A methionine on a helix of the target lies among aromatic and aliphatic side chains from both chains of the starting antibody. The target is a HicB family antitoxin of a type II toxin-antitoxin system from an Acidimicrobiia bacterium, and the binder is an Fv, numbered sequentially along each chain. All structures and effects on binding described here are computed predictions, not laboratory measurements.

Target sequence: MSLTPDTKAQPSVSDTHHLTVVRSDRWWAIKADNLPGCHSQAKRRAKIKSTARDAIAMWFDADKSEVGPLVVTFTNQGAPQKKNEPTKPSHNPKP

Starting design: VH: QVQLQESGPGLVAPSQSLSITCTVSGFQSKRRRVNWVRQPPGKGLEWLGMITSSGRTYYNSALKSRLSISKDNSKSQVFLKMNSLHTDDTARYYCARMLPLILRYWGQGTTLTVSS VL: DIVLTQSPASLSASVGETVTITCRASGNINIYVAWYQQKQGKSPQLLVYSTHILADGVPSRFSGSGSGTQYSLKINSLQPEDFGSYYCQHFFWGSLTFGGGTKLEIK

Modelled complex:
């Protein structure tokens, strides 16, 4: 059973992962572009990549060392997050 | 092809502990992230927690002081332990495989009755 | 933690009617919602994932939609086999949450 529409297009944990990052209030909202539901947020800009790596590892049920290279795109066009976000990752030491 | 099967004690007295085993078959991958979900009679689904393939555990915050999830990869088994049982813990207990962020494969569930 | 509020809690409808079940999230997140169907006495089964994608074998009379904090499951032209309970689900940061459920009964 495929979790995506096309089994030949299945993402791999070792792929290069593209991130869309939007500044939302005091947080950086992070989306892994080709992984449905793979969202996270970081308080500090310096934590964007490590936070995303953890979220991608969770999505794949993998170790974070297996996660491939990350490419970050900053934008204002994403879906901004509101102040009522889930609280667990807001302090971001790890998931 | 993919199967999960829960097994547990059926009936337990209050204040005692529950141990339920989830046996997983039909996987070729070593990635066996398993979630536990319960359903009291006539009520909705309640997530209890999960264990990732790497062994990390996450719990429903309301219940985490009483819960423990562990696994034995050599037997393809995942274990749920719950301490200090109450009659409110009477429910059907399910294990389900998570892929990637949804519960794709479910066991049939096993009923636990906590009777005073 | 995110809370998912489903409405209505119960709904009576006739075969052939169209119904909509809603799921509201307590926080605005760029999340995807899954929907599960549970027939009486059976385990839940995945209907919809990523908000709008039907699981294999699910009839096209089911559709999911939504964004932000509001999500919906629509069932067109209800069939006898569609009666049962429906749950929305979300996952974020190692926490999985179900909505409270909607029981769909035959009128």
């Amino acid at each position: 059973m495929s979790l995506t529409p096309d089994t030949k297009a299945q993402p791999s944990v070792s792929d290069t992962h593209h991130l869309t990052v939007v500044r939302s209030d005091r947080w950086w909202a992070i989306k892994a572009d080709n992984l449905p539901g793979c969202h996270s947020q970081a308080k500090r800009r310096a934590k964007i990549k490590s936070t995303a790596r953890d979220a991608i590892a969770m999505w794949f049920d993998a170790d974070k060392s297996e996660v491939g290279p990350l490419v970050v795109t900053f934008t204002n066009q994403g879906a901004p997050q509101k102040k009522n976000e889930p609280t667990k990752p807001s302090h971001n030491p790890k998931p | 092809q993919v199967q999960l099967q829960e097994s547990g004690p059926g009936l337990v007295a209050p204040s005692q502990s529950l141990s339920i085993t989830c046996t997983v078959s039909g996987f070729q991958s070593k990635r066996r992230r398993v979630n536990w979900v319960r359903q009291p009679p006539g009520k909705g689904l309640e997530w209890l927690g999960m264990i990732t393939s790497s062994g990390r555990t996450y719990y429903n915050s309301a219940l985490k002081s009483r819960l423990s999830i562990s696994k034995d990869n050599s037997k393809s088994q995942v274990f749920l332990k719950m301490n200090s049982l109450h009659t409110d813990d009477t429910a059907r207990y399910y294990c389900a495989r998570m892929l990637p962020l949804i519960l794709r494969y479910w066991g049939q569930g096993t009923t636990l009755t906590v009777s005073s | 933690d995110i809370v998912l509020t489903q409405s209505p809690a119960s709904l009576s409808a006739s075969v052939g009617e169209t119904v909509t079940i809603t799921c509201r999230a307590s926080g605005n997140i760029n999340i995807y919602v899954a929907w599960y169907q549970q027939k009486q006495g059976k385990s839940p089964q995945l209907l919809v994932y990523s908000t709008h994608i039907l699981a294999d074998g699910v009839p096209s009379r089911f559709s999911g939609s939504g964004s932000g904090t509001q999500y919906s499951l629509k069932i067109n032209s209800l069939q006898p086999e569609d009666f049962g309970s429906y749950y929305c689900q979300h996952f974020f940061w190692g926490s999985l949450t179900f909505g409270g459920g909607t029981k769909l009964e035959i009128k």

That methionine, target Met58, is followed by Trp59 and Phe60 in the helix and Asp61 in a loop. The heavy chain makes most of the contacts with this stretch. The light chain meets target Pro36 and Gly37 in another loop and His39 and Ser40 in a strand, and both chains reach the target's N-terminus. Each variant is built on and compared with the incumbent, the best design so far, which is initially the starting design.

The first variant carries heavy-chain Arg33Leu/Ser53Lys, and the predicted outcome is a steep decline in binding. In the incumbent, Arg33 lies against target Met58 and Asp61 and hydrogen-bonds to both, while Ser53 bonds to Asp61 through its side chain and backbone. The variant cannot be placed reliably on the target. Disruption of these bonds is a likely cause, though the two substitutions cannot be weighed separately.

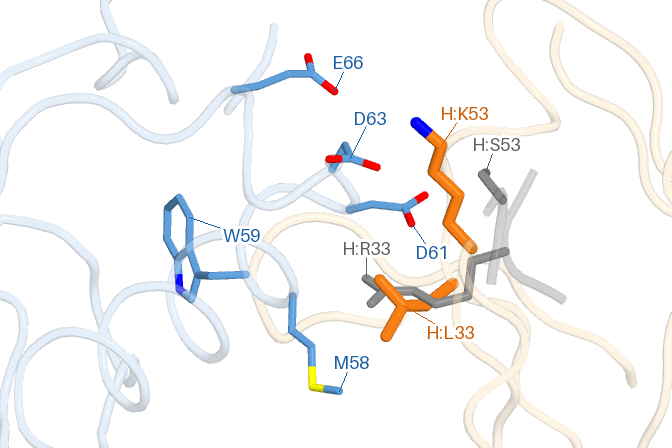
Heavy-chain Arg33Leu/Ser53Lys near target Met58, Trp59 and Asp61, with old side chains in gray, new ones in orange and target residues in blue. Dashes in these pictures mark polar contacts in a single prediction; the discussion ignores those that don't recur across predictions.

With heavy-chain Arg32Asn, the binder is predicted to hold the target far less firmly. Arg32 only grazes target Asp61, and asparagine makes no lasting contact. The binder shifts, however, and heavy-chain Arg31 loses its hydrogen bond to the Asp61 backbone and its packing against target Ala62. Arg32 may position the loop or supply useful charge near an acidic surface.

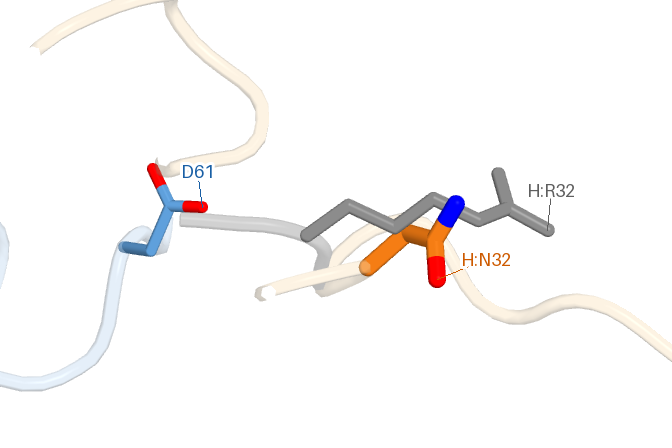
Heavy-chain Arg32Asn beside target Asp61.

Introducing light-chain Tyr32Ile/Phe92Ile leaves the computed affinity about the same, and the incumbent stays. Ile32 covers target Pro36 and Gly37 as the tyrosine does, whereas Ile92 gives up the contact with target Ser40. The binder moves, and light-chain Trp93 leaves target Asp54 and Ala55. Neither replaced ring appears essential in this setting.

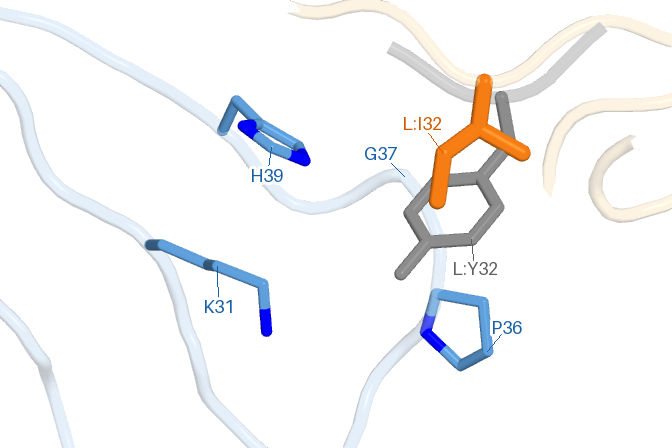
Light-chain Tyr32Ile with target Pro36, Gly37 and His39.

By the model's reckoning, the variant combining heavy-chain Ser53Arg with light-chain Tyr49Phe is a much weaker binder than the incumbent. It removes the serine hydroxyl that bonds to target Asp61 and the hydroxyl of the ring resting on target Leu3, and no dependable complex emerges. Arginine complements aspartate in charge but may be too long here, although its effect is not isolated.

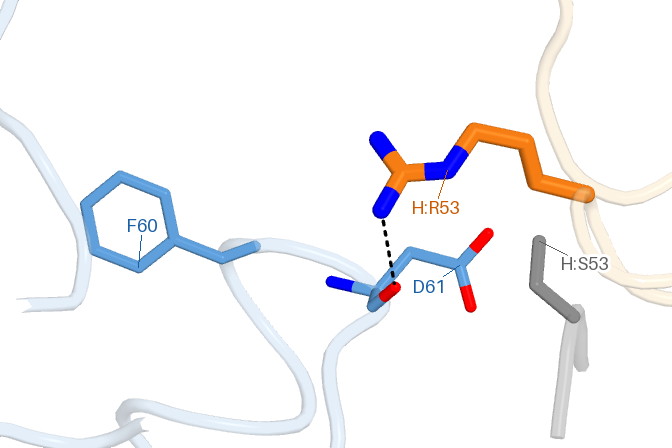
Heavy-chain Ser53Arg beside target Phe60 and Asp61.

Heavy-chain Leu99Gly sharply lowers the predicted affinity. Leu99 only brushes target Leu3, which hardly explains why the variant has no well-defined placement. Glycine may loosen CDR-H3, where heavy-chain Pro100 and Leu101 both press against target Trp59.

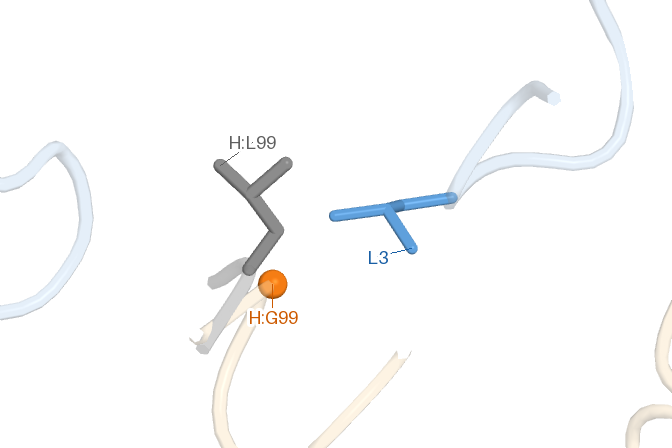
Heavy-chain Leu99Gly near target Leu3, with the variant overlaid on the incumbent's pose.

The next substitution is heavy-chain Arg104Thr, and the result is a large drop in modelled binding. Arg104 lies against target Met1 in the incumbent, while the variant's position on the target is uncertain. Threonine lacks both the reach and the charge of arginine, but this terminal contact alone does not clearly account for so large a loss.

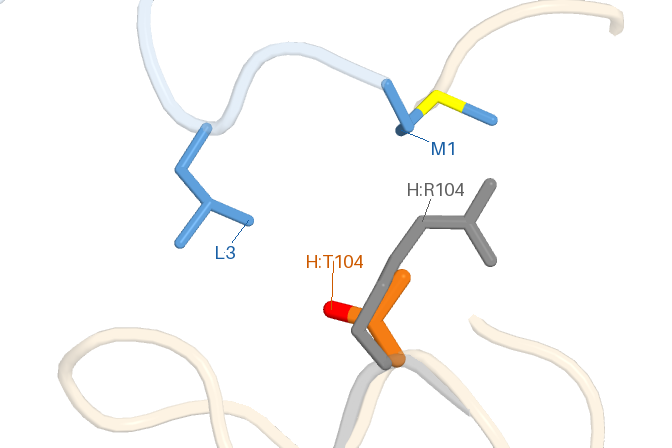
Heavy-chain Arg104Thr near target Met1 and Leu3, superimposed on the incumbent's pose.

With heavy-chain Arg31Val and light-chain Tyr32Ser, the binder is expected to hold the target about as firmly, and the pair is not adopted. Val31 forfeits the arginine's contacts with target Asp61 and Ala62 and its salt bridge to Glu66, and Ser32 merely skims target Gly37 and His39. In the shifted pose, heavy-chain Leu101 trades target Gly37 for Met58, and light-chain Asn30 leaves His39. Either the lost contacts contribute little or the new packing offsets them.

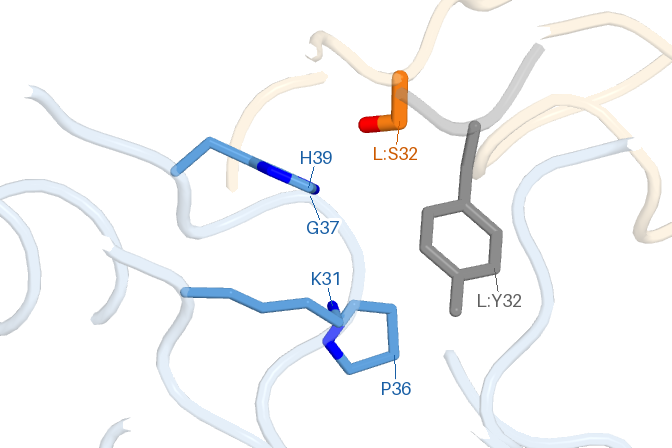
Light-chain Tyr32Ser with target Pro36, Gly37 and His39.

Introducing heavy-chain Arg33Gly greatly decreases the predicted affinity, and no convincing bound arrangement remains. Glycine has no side chain to lay across target Met58 and Asp61 or to bond to the Met58 backbone. Because this substitution comes alone, it shows that losing Arg33 is costly even with heavy-chain Ser53 intact.

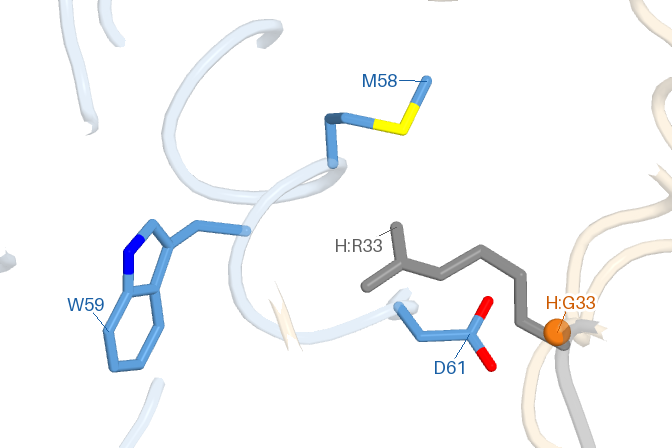
Heavy-chain Arg33Gly overlaid on the incumbent's pose, with target Met58, Trp59 and Asp61.

The model rates the heavy-chain Arg56Phe variant a far weaker binder than the incumbent. Arg56 makes only a glancing contact with Pro95 at the target's C-terminus, and the variant has no reliable pose. The contacts do not explain the result, though the loss of positive charge could contribute.

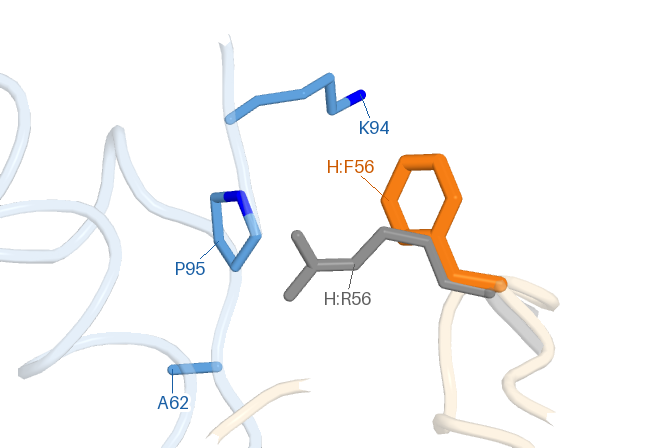
Heavy-chain Arg56Phe placed in the incumbent's pose, near target Ala62, Lys94 and Pro95.

Heavy-chain Arg33Val lowers the computed affinity by a wide margin and leaves the binding geometry unresolved. Valine offers some hydrophobic surface, but it is short and cannot reproduce the arginine's hydrogen bond to the backbone of target Met58. Like the glycine variant, it suggests that this position needs length and a polar, probably charged, tip.

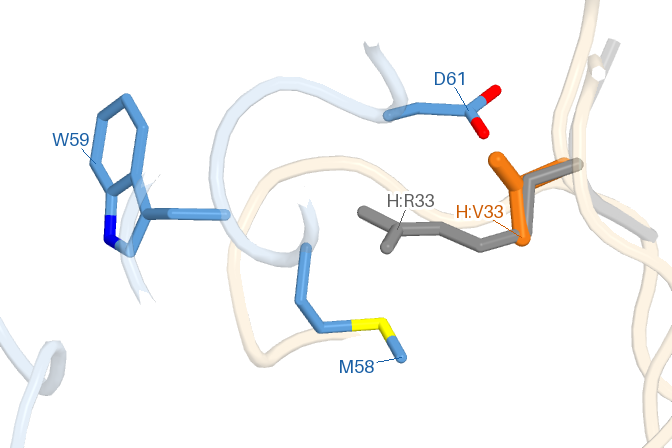
Heavy-chain Arg33Val superimposed on the incumbent's pose, with target Met58, Trp59 and Asp61.

Heavy-chain Leu99Tyr is next combined with light-chain Tyr49Val, and the predicted outcome is an improvement in binding. Where leucine scarcely reaches target Leu3, Tyr99 packs against both Leu3 and Phe60, while Val49 relinquishes the light chain's contact with Leu3. As the pose adjusts, heavy-chain Arg31 moves its hydrogen bond from the backbone of target Asp61 to that of Phe60 and loses Ala62 and Glu66. Aromatic packing against Phe60 is a plausible source of the gain, but neither substitution is tested alone. Both are carried forward in the new incumbent.

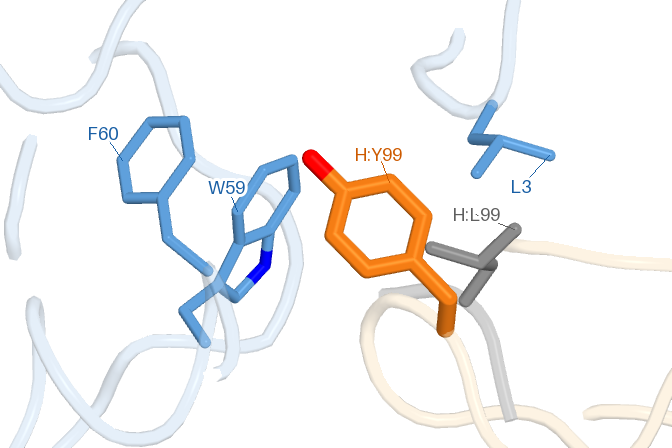
Heavy-chain Leu99Tyr among target Leu3, Trp59 and Phe60.

With heavy-chain Ser53Leu and light-chain Tyr32Asn, the modelled grip on the target is much looser. Leu53 keeps the backbone hydrogen bond to target Asp61 but cannot make the side-chain one. Asn32 touches target Gly37 and bonds to its backbone, yet no longer covers Pro36 or His39. The binder shifts, bringing light-chain Ile53 onto target Met1, while heavy-chain Arg33 loses its packing with target Met58 and light-chain Phe92 with His39. The new contacts apparently fail to repay these losses.

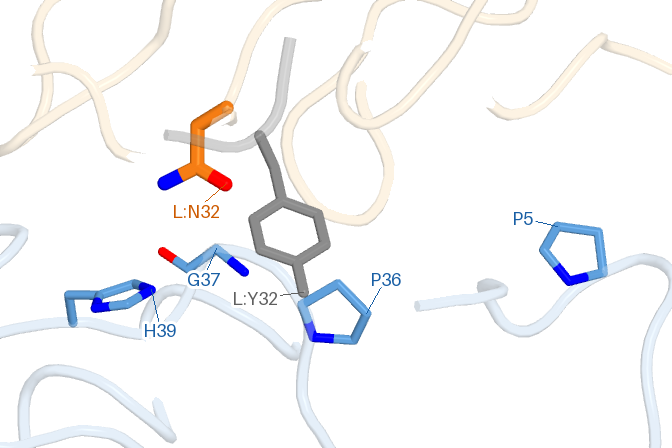
Light-chain Tyr32Asn with target Pro36, Gly37 and His39.

Introducing heavy-chain Arg31Asn/Arg33Ile strongly decreases the expected affinity. In an altered pose, Asn31 lacks the bond to the backbone of target Phe60 and only grazes Asp61. Ile33 still lies against target Met58 and Asp61 but hydrogen-bonds to neither. Since an earlier variant tolerates losing Arg31, position 33 is the likelier cause, and packing alone seems insufficient there.

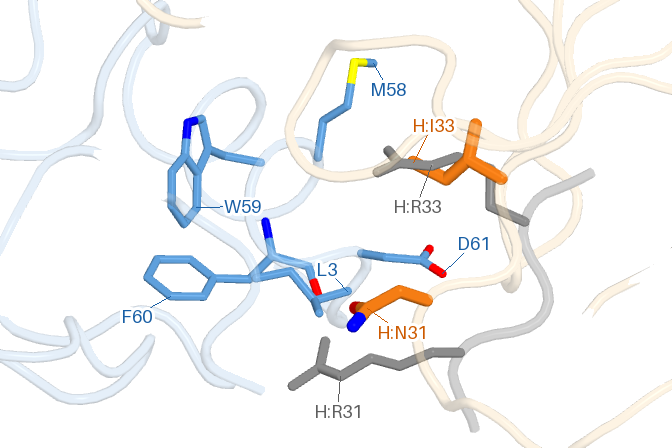
Heavy-chain Arg31Asn/Arg33Ile beside target Met58, Phe60 and Asp61.

According to the model, the variant with heavy-chain Ser53Glu and light-chain Tyr32Asn binds far more weakly than the incumbent. It yields no trustworthy pose from which to read new contacts. Glutamate would put a negative charge where serine bonds to target Asp61, and asparagine offers less surface than tyrosine to target Pro36, Gly37 and His39. Either could be responsible.

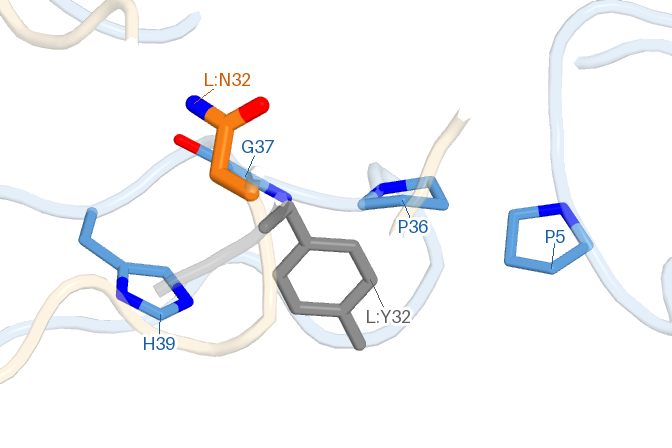
Light-chain Tyr32Asn overlaid on the incumbent's pose, near target Pro36, Gly37 and His39.

Light-chain Trp93Ile raises the predicted affinity and is carried forward. In the incumbent, Trp93 rests against target Ser40 and Thr51, whereas Ile93 makes only light contact with Ser40 and Gln41. The thinner contact does not itself explain the gain. The pose changes, so a smaller side chain may let the binder settle more comfortably along the target's strand.

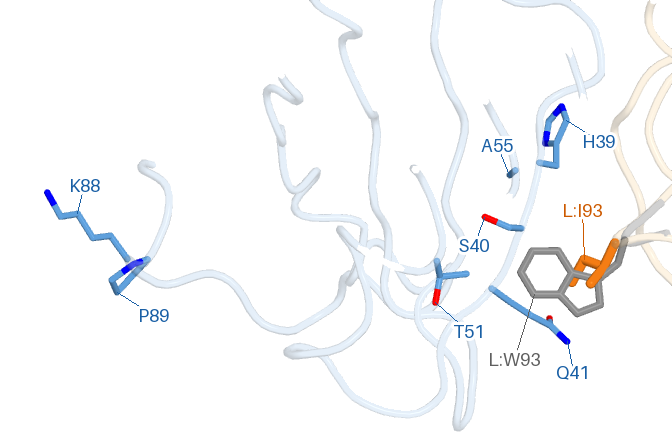
Light-chain Trp93Ile with target Ser40, Gln41 and Thr51.

Light-chain Tyr32Arg is made in this new incumbent, and computed binding declines severely. The binder shifts, and arginine lies against target His39 instead of covering Pro36 and Gly37. Isoleucine and serine are tolerated here in earlier paired variants, so loss of the ring is an incomplete explanation. A long, positively charged side chain may be a poor match for this uncharged loop.

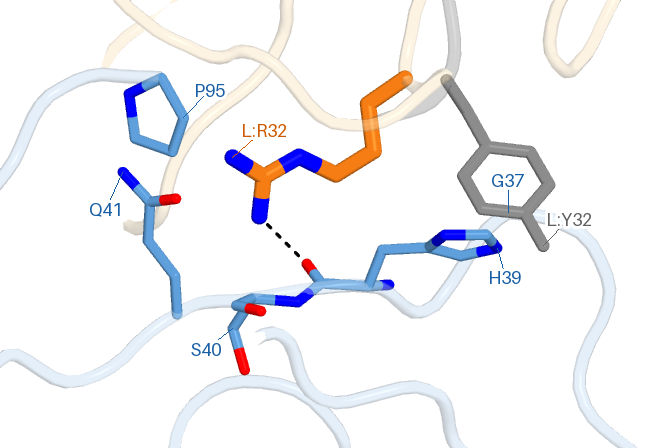
Light-chain Tyr32Arg near target Gly37, His39 and Ser40, with the incumbent laid onto the variant's pose.

With heavy-chain Tyr99Glu/Pro100Phe, the binder is predicted to hold the target much less firmly, and its placement becomes uncertain. In the incumbent, Tyr99 meets target Phe60 and Pro100 meets target Trp59. Glutamate would bring charge to this aromatic surface, while phenylalanine adds bulk and removes proline's restraint on the loop. Their separate effects are unknown.

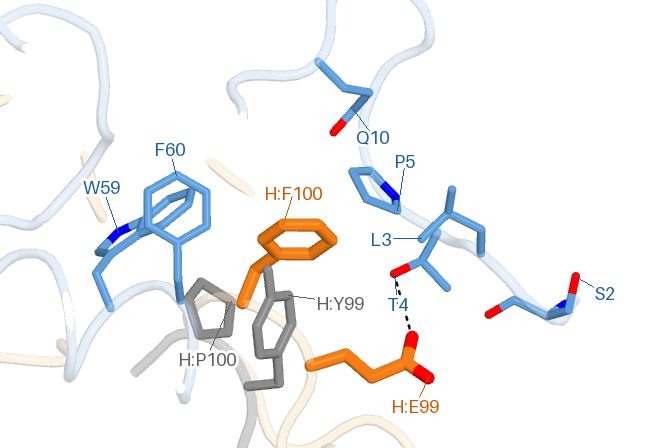
Heavy-chain Tyr99Glu/Pro100Phe with target Leu3, Trp59 and Phe60.

Introducing heavy-chain Pro100Gln with light-chain Tyr32Asn greatly reduces the modelled affinity. Gln100 stays against target Trp59 and adds a hydrogen bond to the backbone of target Leu3, while Asn32 leaves target Pro36 and Gly37 and only brushes His39. As the binder moves, heavy-chain Arg33 loses its backbone bond to target Asp61, heavy-chain Tyr99 leaves target Phe60, and heavy-chain Leu101 exchanges Gly37 for Met58. The added bond seems to be outweighed by disturbance across the site, and the incumbent stands.

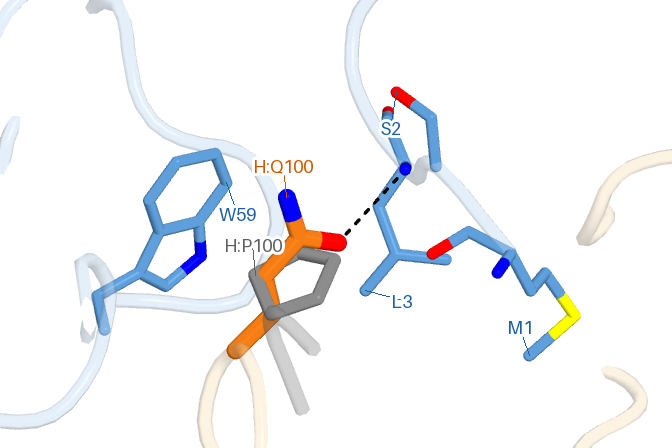
Heavy-chain Pro100Gln near target Leu3 and Trp59.

The best design overall carries heavy-chain Leu99Tyr and light-chain Tyr49Val/Trp93Ile. It is predicted to bind better than the starting design, and its interface is modelled with moderate confidence.

Final design: VH: QVQLQESGPGLVAPSQSLSITCTVSGFQSKRRRVNWVRQPPGKGLEWLGMITSSGRTYYNSALKSRLSISKDNSKSQVFLKMNSLHTDDTARYYCARMYPLILRYWGQGTTLTVSS VL: DIVLTQSPASLSASVGETVTITCRASGNINIYVAWYQQKQGKSPQLLVVSTHILADGVPSRFSGSGSGTQYSLKINSLQPEDFGSYYCQHFFIGSLTFGGGTKLEIK

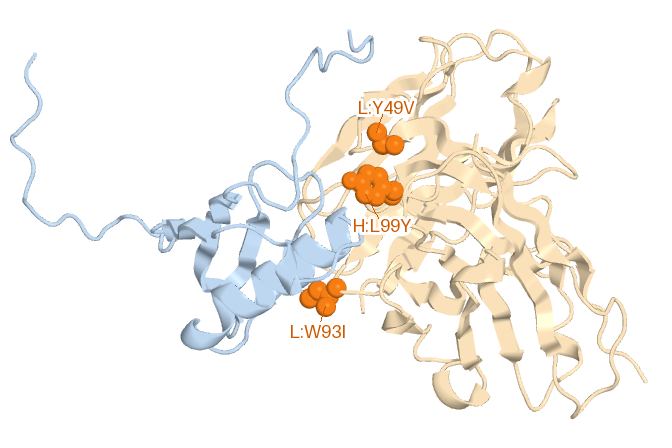
The whole final complex, with the target in pale blue, the binder in pale orange and the side chains that differ from the start as orange spheres.

The predictions favor a binder that combines hydrogen bonds at target Met58 and Asp61 with hydrophobic cover over the adjoining helix. Heavy-chain Arg33 is the best-supported requirement, as its long, charged side chain both packs and bonds. A small hydrogen-bonding serine appears preferred at heavy-chain position 53, although every replacement there comes with a second substitution. Heavy-chain Met50 and Tyr58 and light-chain Phe91 surround target Met58 but are never varied. In CDR-H3, the favored arrangement puts an aromatic Tyr99 against target Phe60 and nonpolar Pro100 and Leu101 against target Trp59. On the light chain, Tyr32 covers target Pro36 and Gly37 and Phe92 lies along target His39 to Gln41, with some latitude at both positions, and isoleucine is preferred to tryptophan at position 93.

The same predictions argue against short or purely hydrophobic residues at heavy-chain position 33, glycine at 99 and, less certainly, large or charged residues at 53, an acid at 99 or replacement of Pro100. At light-chain position 32, arginine is disfavored and asparagine appears only in much weaker paired variants. Heavy-chain Arg32, Arg56 and Arg104 are best retained despite their sparse contacts, since the replacement tried at each brings a large loss in predicted binding.